Binder design against a clostridial iron-only hydrogenase system regulator

A histidine sits in the middle of this binding site on the iron-only hydrogenase system regulator from Clostridia. In the starting design, an 81-residue minibinder, a helix meets the histidine's side chain while a strand pairs with its backbone. All structures and binding outcomes here are predictions, untested by experiment.

Target sequence: MAKYNVMSVLTNKRVQNVNLMQNVLTESGCIIKTRLGIHDASEDNCSNEGLIILHLTGSDDEIERLESKLNEIPGVKAKNILLSSEDA

Starting binder: QNFWDEDAQFYLDDQLMKQPGVKRVKLIWIEVPVPNPKSNRPALDAVFYLILTTKKGTFVKRWPAEELTLDKAKDFVKEHQ

Computed backbone of the complex, before any changes:
């Protein structure tokens, strides 16, 4: 049986305090098991967005706090998804 | 130059897309703790993959995170323009 918390973090070029986002992620570093970043830019579709995927191992409260802090940052959207094997 | 934060990654995208012949740039980076049973310190393994599309095709280059610089990325672009 396994529980997986995967948080998607979408950022854009208009993020007004990029150091603030990095500080939030660093503060929560002990619950971040894997961090994956993706940037994609092309001549036809200039990307103004970046995507970060976080595999999290912390408590529900720690994850909710991280999500809330990230969503307080202008230009950042964060959403956690919990997936688990079926148990009732 | 530190390319592991978001504004540095947007800057890298912008600088590379300005180079002649560049059609697409995709930057992927991964940071994981690496098991190290022989040390009292956890190790971090971080790597960048740069995926470049030009008229010549699509090319991929990999760097350890501490080795990527703007100049090295531009050299990779110049090689494949």
């Amino acid at each position: 049986m396994a529980k997986y918390n995967v948080m998607s973090v979408l950022t854009n070029k208009r993020v007004q305090n990029v150091n603030l986002m990095q500080n939030v992620l660093t503060e929560s570093g002990c619950i971040i098991k894997t961090r994956l970043g993706i940037h994609d830019a092309s001549e036809d579709n200039c990307s103004n967005e970046g995507l970060i995927i976080l595999h999290l191992t912390g408590s529900d409260d720690e994850i909710e706090r991280l999500e809330s802090k990230l969503n307080e940052i202008p230009g950042v959207k964060a959403k956690n998804i919990l997936l688990s094997s079926e148990d009732a | 130059q530190n390319f592991w934060d978001e504004d540095a990654q947007f800057y890298l995208d912008d600088q590379l897309m300005k180079q002649p012949g560049v059609k697409r740039v995709k930057l992927i980076w991964i940071e994981v703790p690496v098991p190290n049973p022989k040390s009292n310190r956890p190790a971090l393994d971080a790597v960048f993959y740069l995926i470049l599309t030009t008229k010549k095709g699509t090319f991929v280059k990999r760097w350890p995170a501490e080795e990527l610089t703007l100049d090295k990325a531009k050299d990779f672009v110049k090689e494949h323009q």

The histidine is target H39, and the binder's first strand runs alongside it, from target R35 to E43. Every change is made in the binder, and target residues are always marked as such. Each design is compared with the parent, meaning the best design so far.

1. Q: What does K26->N do in the first strand? A: It is predicted to be neutral, and the parent stays. K26 rests against target D40, whereas asparagine hydrogen-bonds to the backbone of target H39. One modest contact may simply make up for the other.

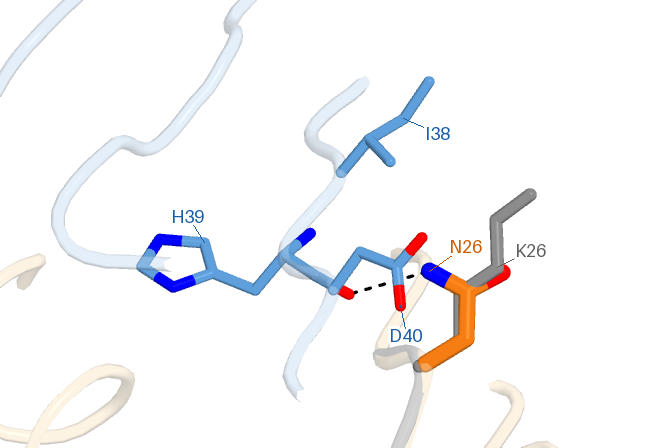
K26->N beside target I38, H39 and D40, with the old side chain gray, the new one orange and target residues blue. Dashes in these pictures mark polar contacts in a single prediction; the description keeps to bonds found in a majority of the models.

2. Q: How does W29->I, farther along that strand, fare? A: Computed binding holds level, so W29 remains. Isoleucine keeps the packing and backbone hydrogen bond with target G37 but gives up tryptophan's contact with target R35. The large ring appears dispensable.

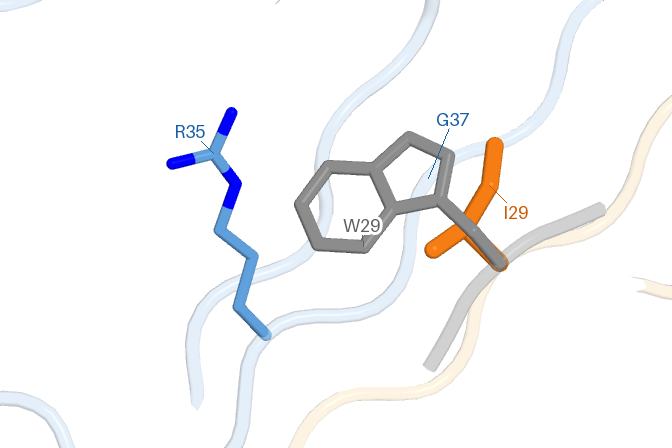
W29->I with target R35 and G37.

3. Q: What follows from P33->Q, near the strand's end? A: Computed binding goes up, and this design becomes the parent. Proline only grazes target K33. Glutamine pairs with that residue backbone to backbone and also hydrogen-bonds to the backbones of target G29 and I32. Proline lacks an amide hydrogen, so replacing it probably lets the strand pairing extend, with the new side chain securing the end.

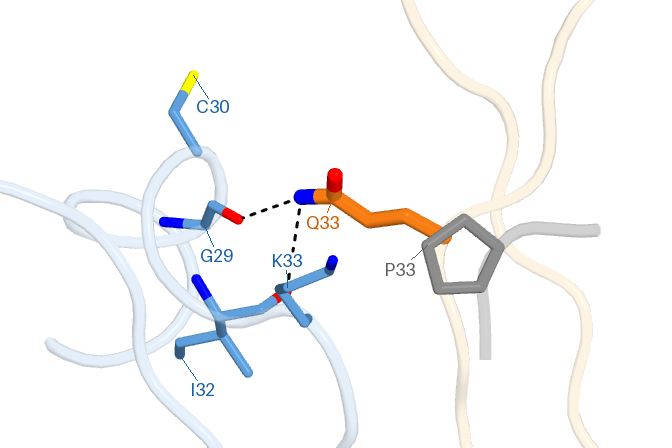
P33->Q near target G29, C30, I32 and K33.

4. Q: What about K23->H with R24->T, at the strand's other end? A: The pair is predicted to weaken binding and is dropped. K23 lies against target E43 and shares a backbone hydrogen bond with it, while R24 forms a salt bridge with target D40 and touches target S42. Both replacements barely reach the target, and binder E6 and Q9 lose their hydrogen bonds to target H39. The missing salt bridge is a plausible cause, but neither change is tested alone.

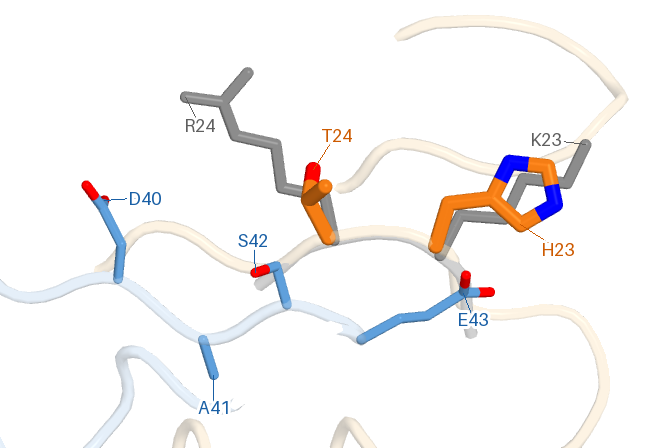
K23->H and R24->T alongside target D40, A41, S42 and E43.

5. Q: How does D13->V in the first helix compare? A: It is computed to be favorable and is carried forward. Aspartate hydrogen-bonds to target H39 and touches target A41, whereas valine sits against the histidine. A small nonpolar group may suit this spot because partly burying it costs less than stripping water from a carboxylate.

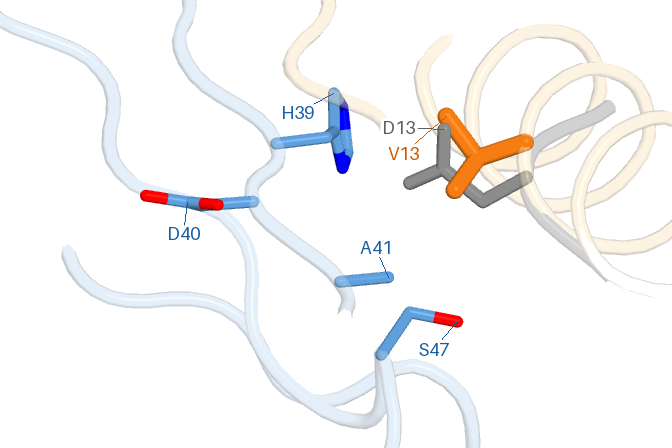
D13->V near target H39, D40, A41 and S47.

6. Q: What happens with E6->L in the same helix? A: The change is predicted to be neutral, and E6 stays. Leucine preserves the packing against target M21 and I52 but cannot hydrogen-bond to target H39, and binder D7 loses contact with target V18. A better match to the nonpolar neighbors may offset those losses.

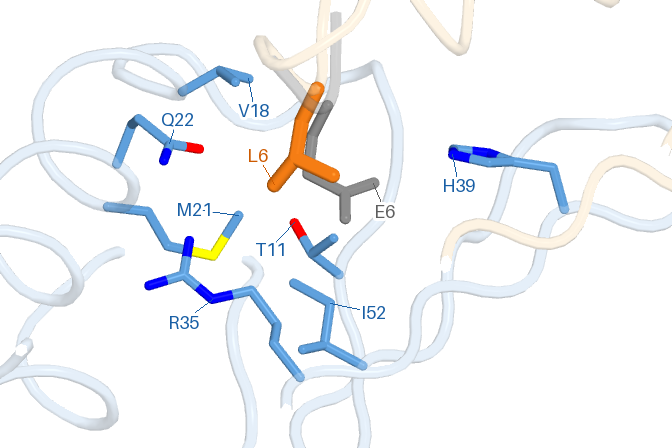
E6->L among target residues including M21, R35, H39 and I52.

7. Q: What is the effect of W4->T, in the loop before that helix? A: Computed binding is about the same, leaving the parent in place. Tryptophan only brushes target R35, and threonine is similarly loose against target Q22 and R35. Neither side chain seems to contribute much.

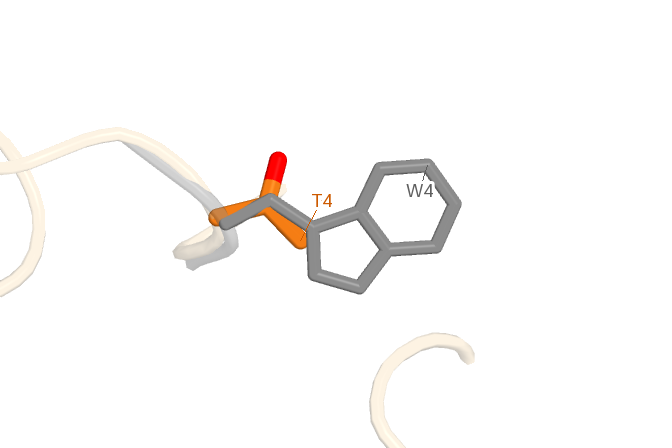
Close-up of W4->T in the binder.

8. Q: How do V25->R and L27->F fare together in the first strand? A: Computed binding goes down sharply, and both are discarded. The backbone hydrogen bonds to target A41 and H39 survive, F27 touches the histidine as leucine does, and R25 adds packing against target A41. Elsewhere contacts shift, with D7 leaving target V18 and W29 no longer resting on target G37. The larger side chains may disturb how the binder sits, though the contacts explain neither the size of the drop nor which change is responsible.

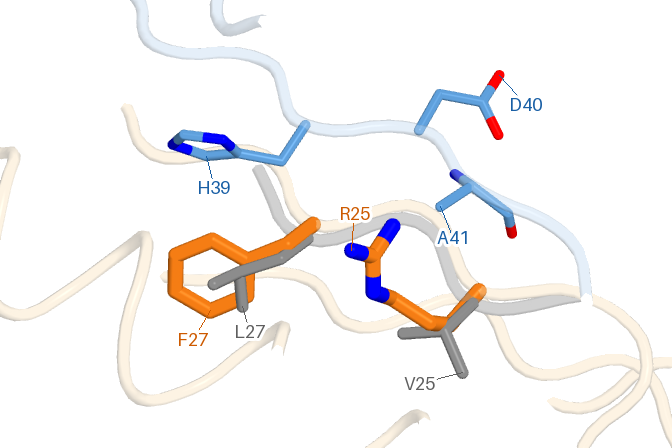
V25->R and L27->F with target H39, D40 and A41.

9. Q: What comes of W29->K with E31->Y, also in that strand? A: This design is a poorer predicted binder, so the parent stands. Both positions keep their backbone hydrogen bonds, and tyrosine lies against target R35 as glutamate does, but lysine loses the packing against target G37. Adding a positive charge and removing a negative one near target R35 could be costly, as could tyrosine's bulk. The pair cannot separate these effects.

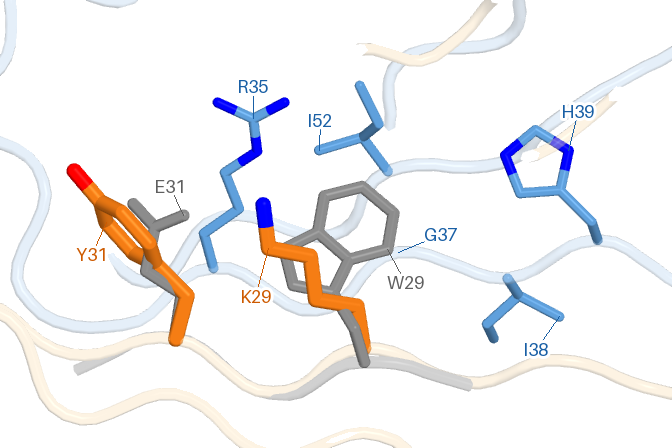
W29->K and E31->Y near target R35, G37, I38, H39 and I52.

10. Q: What does the strand change I28->V do? A: It leaves computed binding essentially unchanged and is not kept. Both residues make only glancing contact with target L36 and G37, so trimming one carbon probably removes little from the interface.

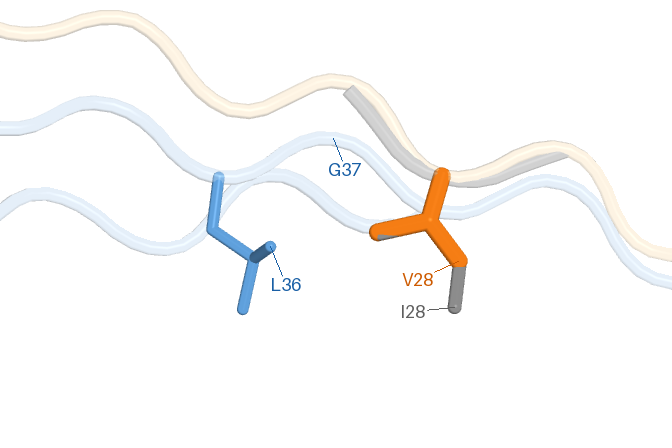
I28->V beside target L36 and G37.

11. Q: How does W29->F compare with the parent? A: It is predicted to strengthen binding and is adopted. Phenylalanine retains both contacts with target G37 and adds packing against target R35, which tryptophan lacks in this parent. Binder W4 gains a backbone hydrogen bond to target R35, while E6 gains a hydrogen bond to target T11 and packing against target H39. The smaller ring may help its neighbors settle. Contact with target R35 is unlikely to be the whole reason, since design 2 loses it at no clear cost.

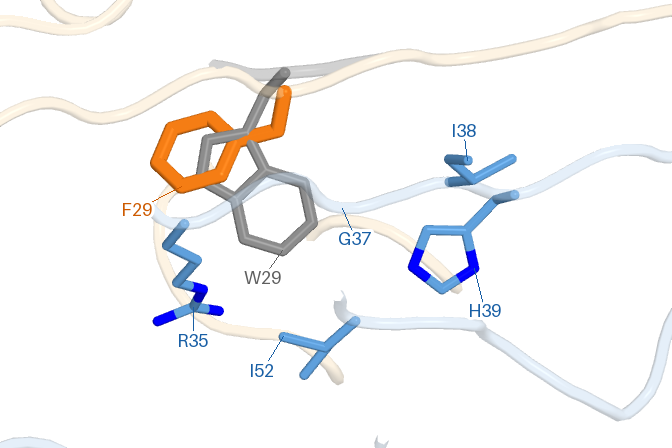
W29->F with target R35, G37, I38, H39 and I52.

12. Q: What results from W4->K in the loop plus L44->F in the second strand? A: Computed binding goes up, and both enter the parent. Lysine keeps the backbone hydrogen bond to target R35 and also lies against target Q22. F44 reaches target G29, where leucine has no consistent contact, and binder P42 now meets target C30, although V32 parts from target T34. Glycine leaves room for a ring to approach closely, which may help, but the gain cannot be assigned to either change alone.

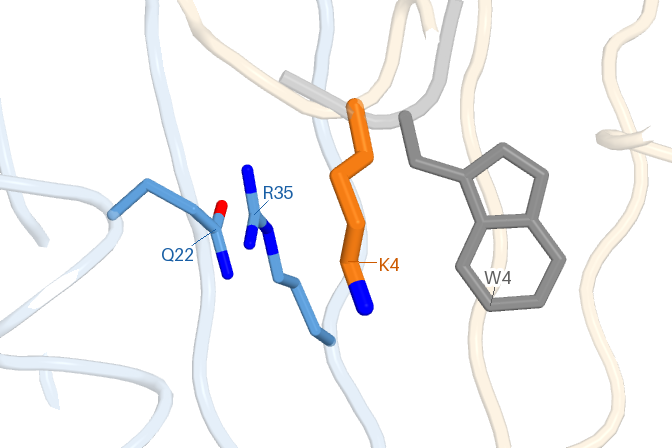
W4->K beside target Q22 and R35.

13. Q: What about D14->E in the first helix? A: It is predicted to be neutral, and D14 remains. Aspartate forms a salt bridge with target K13, while the longer glutamate hardly meets it. That bridge seems to add little, as is common for ion pairs exposed to water.

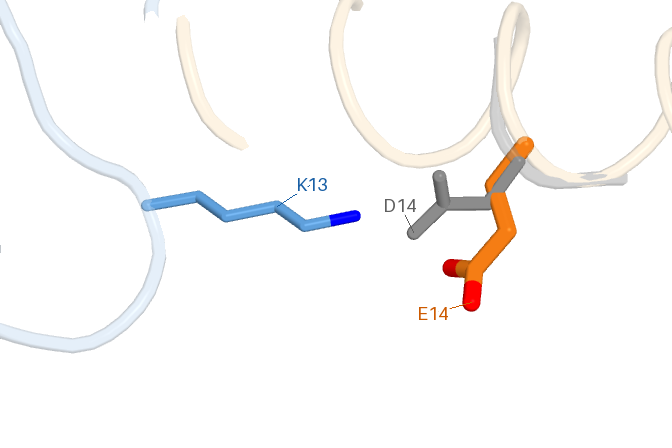
D14->E with target K13.

14. Q: How does the strand respond to F29->L? A: Computed binding barely moves, and the parent keeps F29. Leucine maintains the packing against target R35 and the backbone bond to target G37, though K4 slips from target Q22 and E6 from target I52. An aromatic ring is apparently not required here.

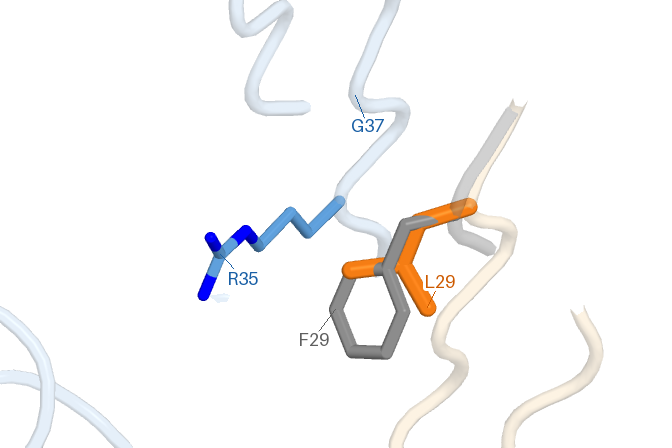
F29->L next to target R35 and G37.

15. Q: What do E6->N and V13->Y do together in the first helix? A: They are predicted to be strongly deleterious and are rejected. In this parent, E6 touches target T11, M21 and I52, forms a salt bridge with target R35 and hydrogen-bonds to target H39. The shorter, uncharged asparagine keeps only target M21. V13 by now just skims target H39 and A41, whereas tyrosine contacts both, reaches target D40 and S47, and hydrogen-bonds to the backbone of target A41. Added contacts therefore guarantee nothing. Lost reach at position 6, crowding at position 13, or both may be responsible.

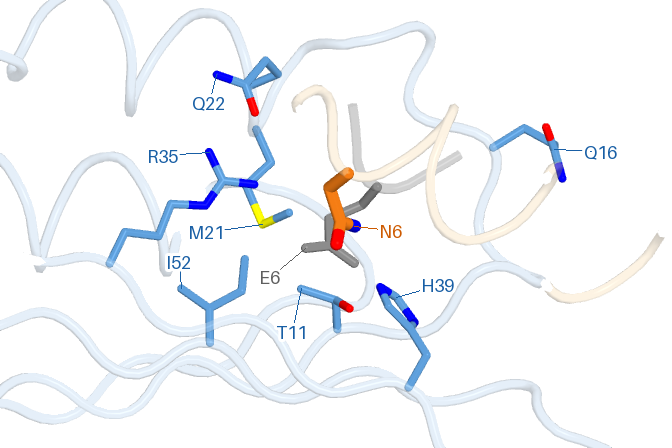
E6->N among target residues including T11, M21, R35, H39 and I52.

16. Q: What is the outcome of E31->W in the first strand? A: It is computed to be unfavorable, so E31 stays. Tryptophan retains the backbone bond to target R35 and adds packing against target I32 and R35. However, binder Q33 and P42 lose their contacts with target C30, and K4 leaves target Q22. The ring may displace its neighbors, a reading that also fits the tyrosine in design 9.

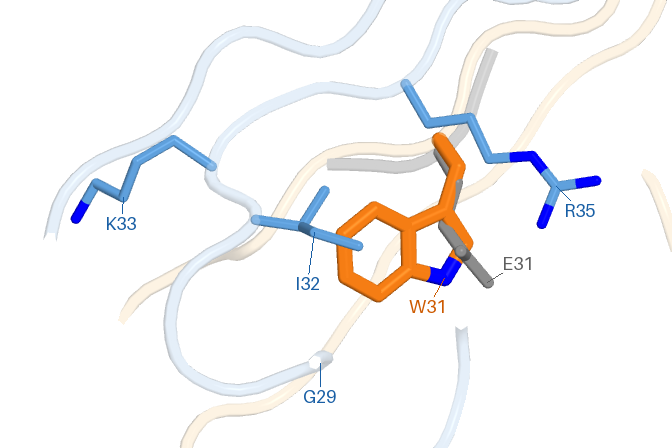
E31->W near target G29, I32, K33 and R35.

17. Q: How does D5->T fare, just before the first helix? A: Predicted binding is comparable, and the parent is retained. Either residue rests against target Q22, suggesting that this contact does not need a negative charge.

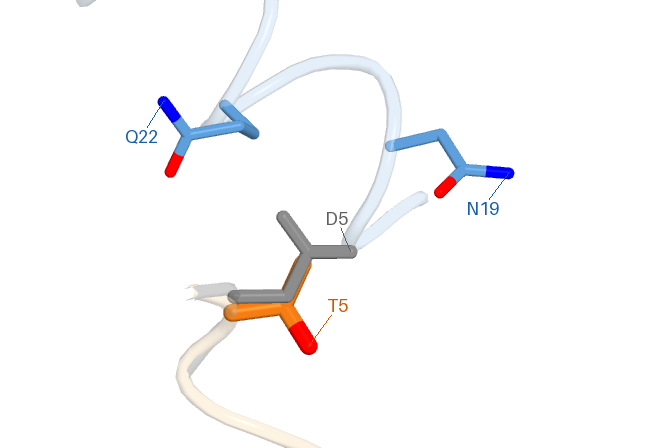
D5->T with target N19 and Q22.

18. Q: What happens with E31->Q in the first strand? A: The change is predicted to be neutral and is not adopted. Glutamine makes the same backbone bond to target R35 as glutamate, while K4 loses contact with target Q22. Set beside design 16, this suggests that size matters more than charge at position 31.

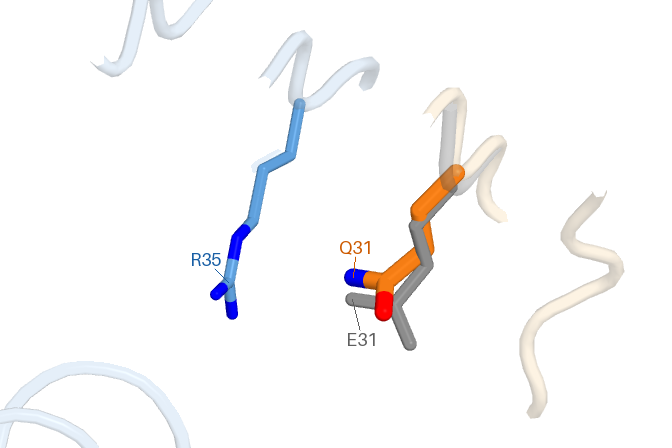
E31->Q beside target R35.

The best design overall is design 12, which carries W4->K, D13->V, W29->F, P33->Q and L44->F. It is a far better predicted binder than the start, and its interface is modelled with confidence.

Final binder: QNFKDEDAQFYLVDQLMKQPGVKRVKLIFIEVQVPNPKSNRPAFDAVFYLILTTKKGTFVKRWPAEELTLDKAKDFVKEHQ

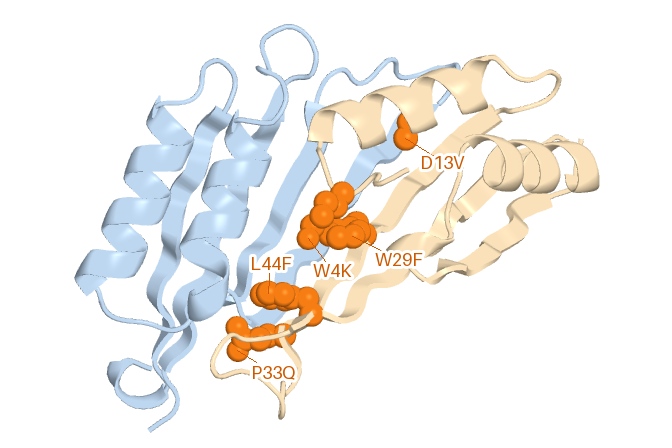
The whole final complex, with the target pale blue, the binder pale orange and side chains that differ from the start as orange spheres.

For this target, the predictions favor a binder strand whose backbone at positions 23, 25, 27, 29, 31 and 33 pairs with target E43, A41, H39, G37, R35 and K33, respectively. They favor K23 and R24 by the acidic target E43 and D40, phenylalanine or leucine at 29, glutamate or glutamine at 31, and glutamine over proline at 33.

In the helix, the models prefer glutamate or leucine at 6, reaching target M21 and I52, and valine over aspartate at 13. Q9 and F10 also meet target H39, and M17 covers target A41 and S42, though these three are never varied. K4 and F44 are favored as a pair, while positions 5, 14, 26 and 28 tolerate the changes tried.

The predictions argue against tryptophan at 31 and against four binder combinations: H23 with T24, K29 with Y31, and especially R25 with F27 and N6 with Y13. Overall, they favor extending the strand pairing without crowding the residues around it.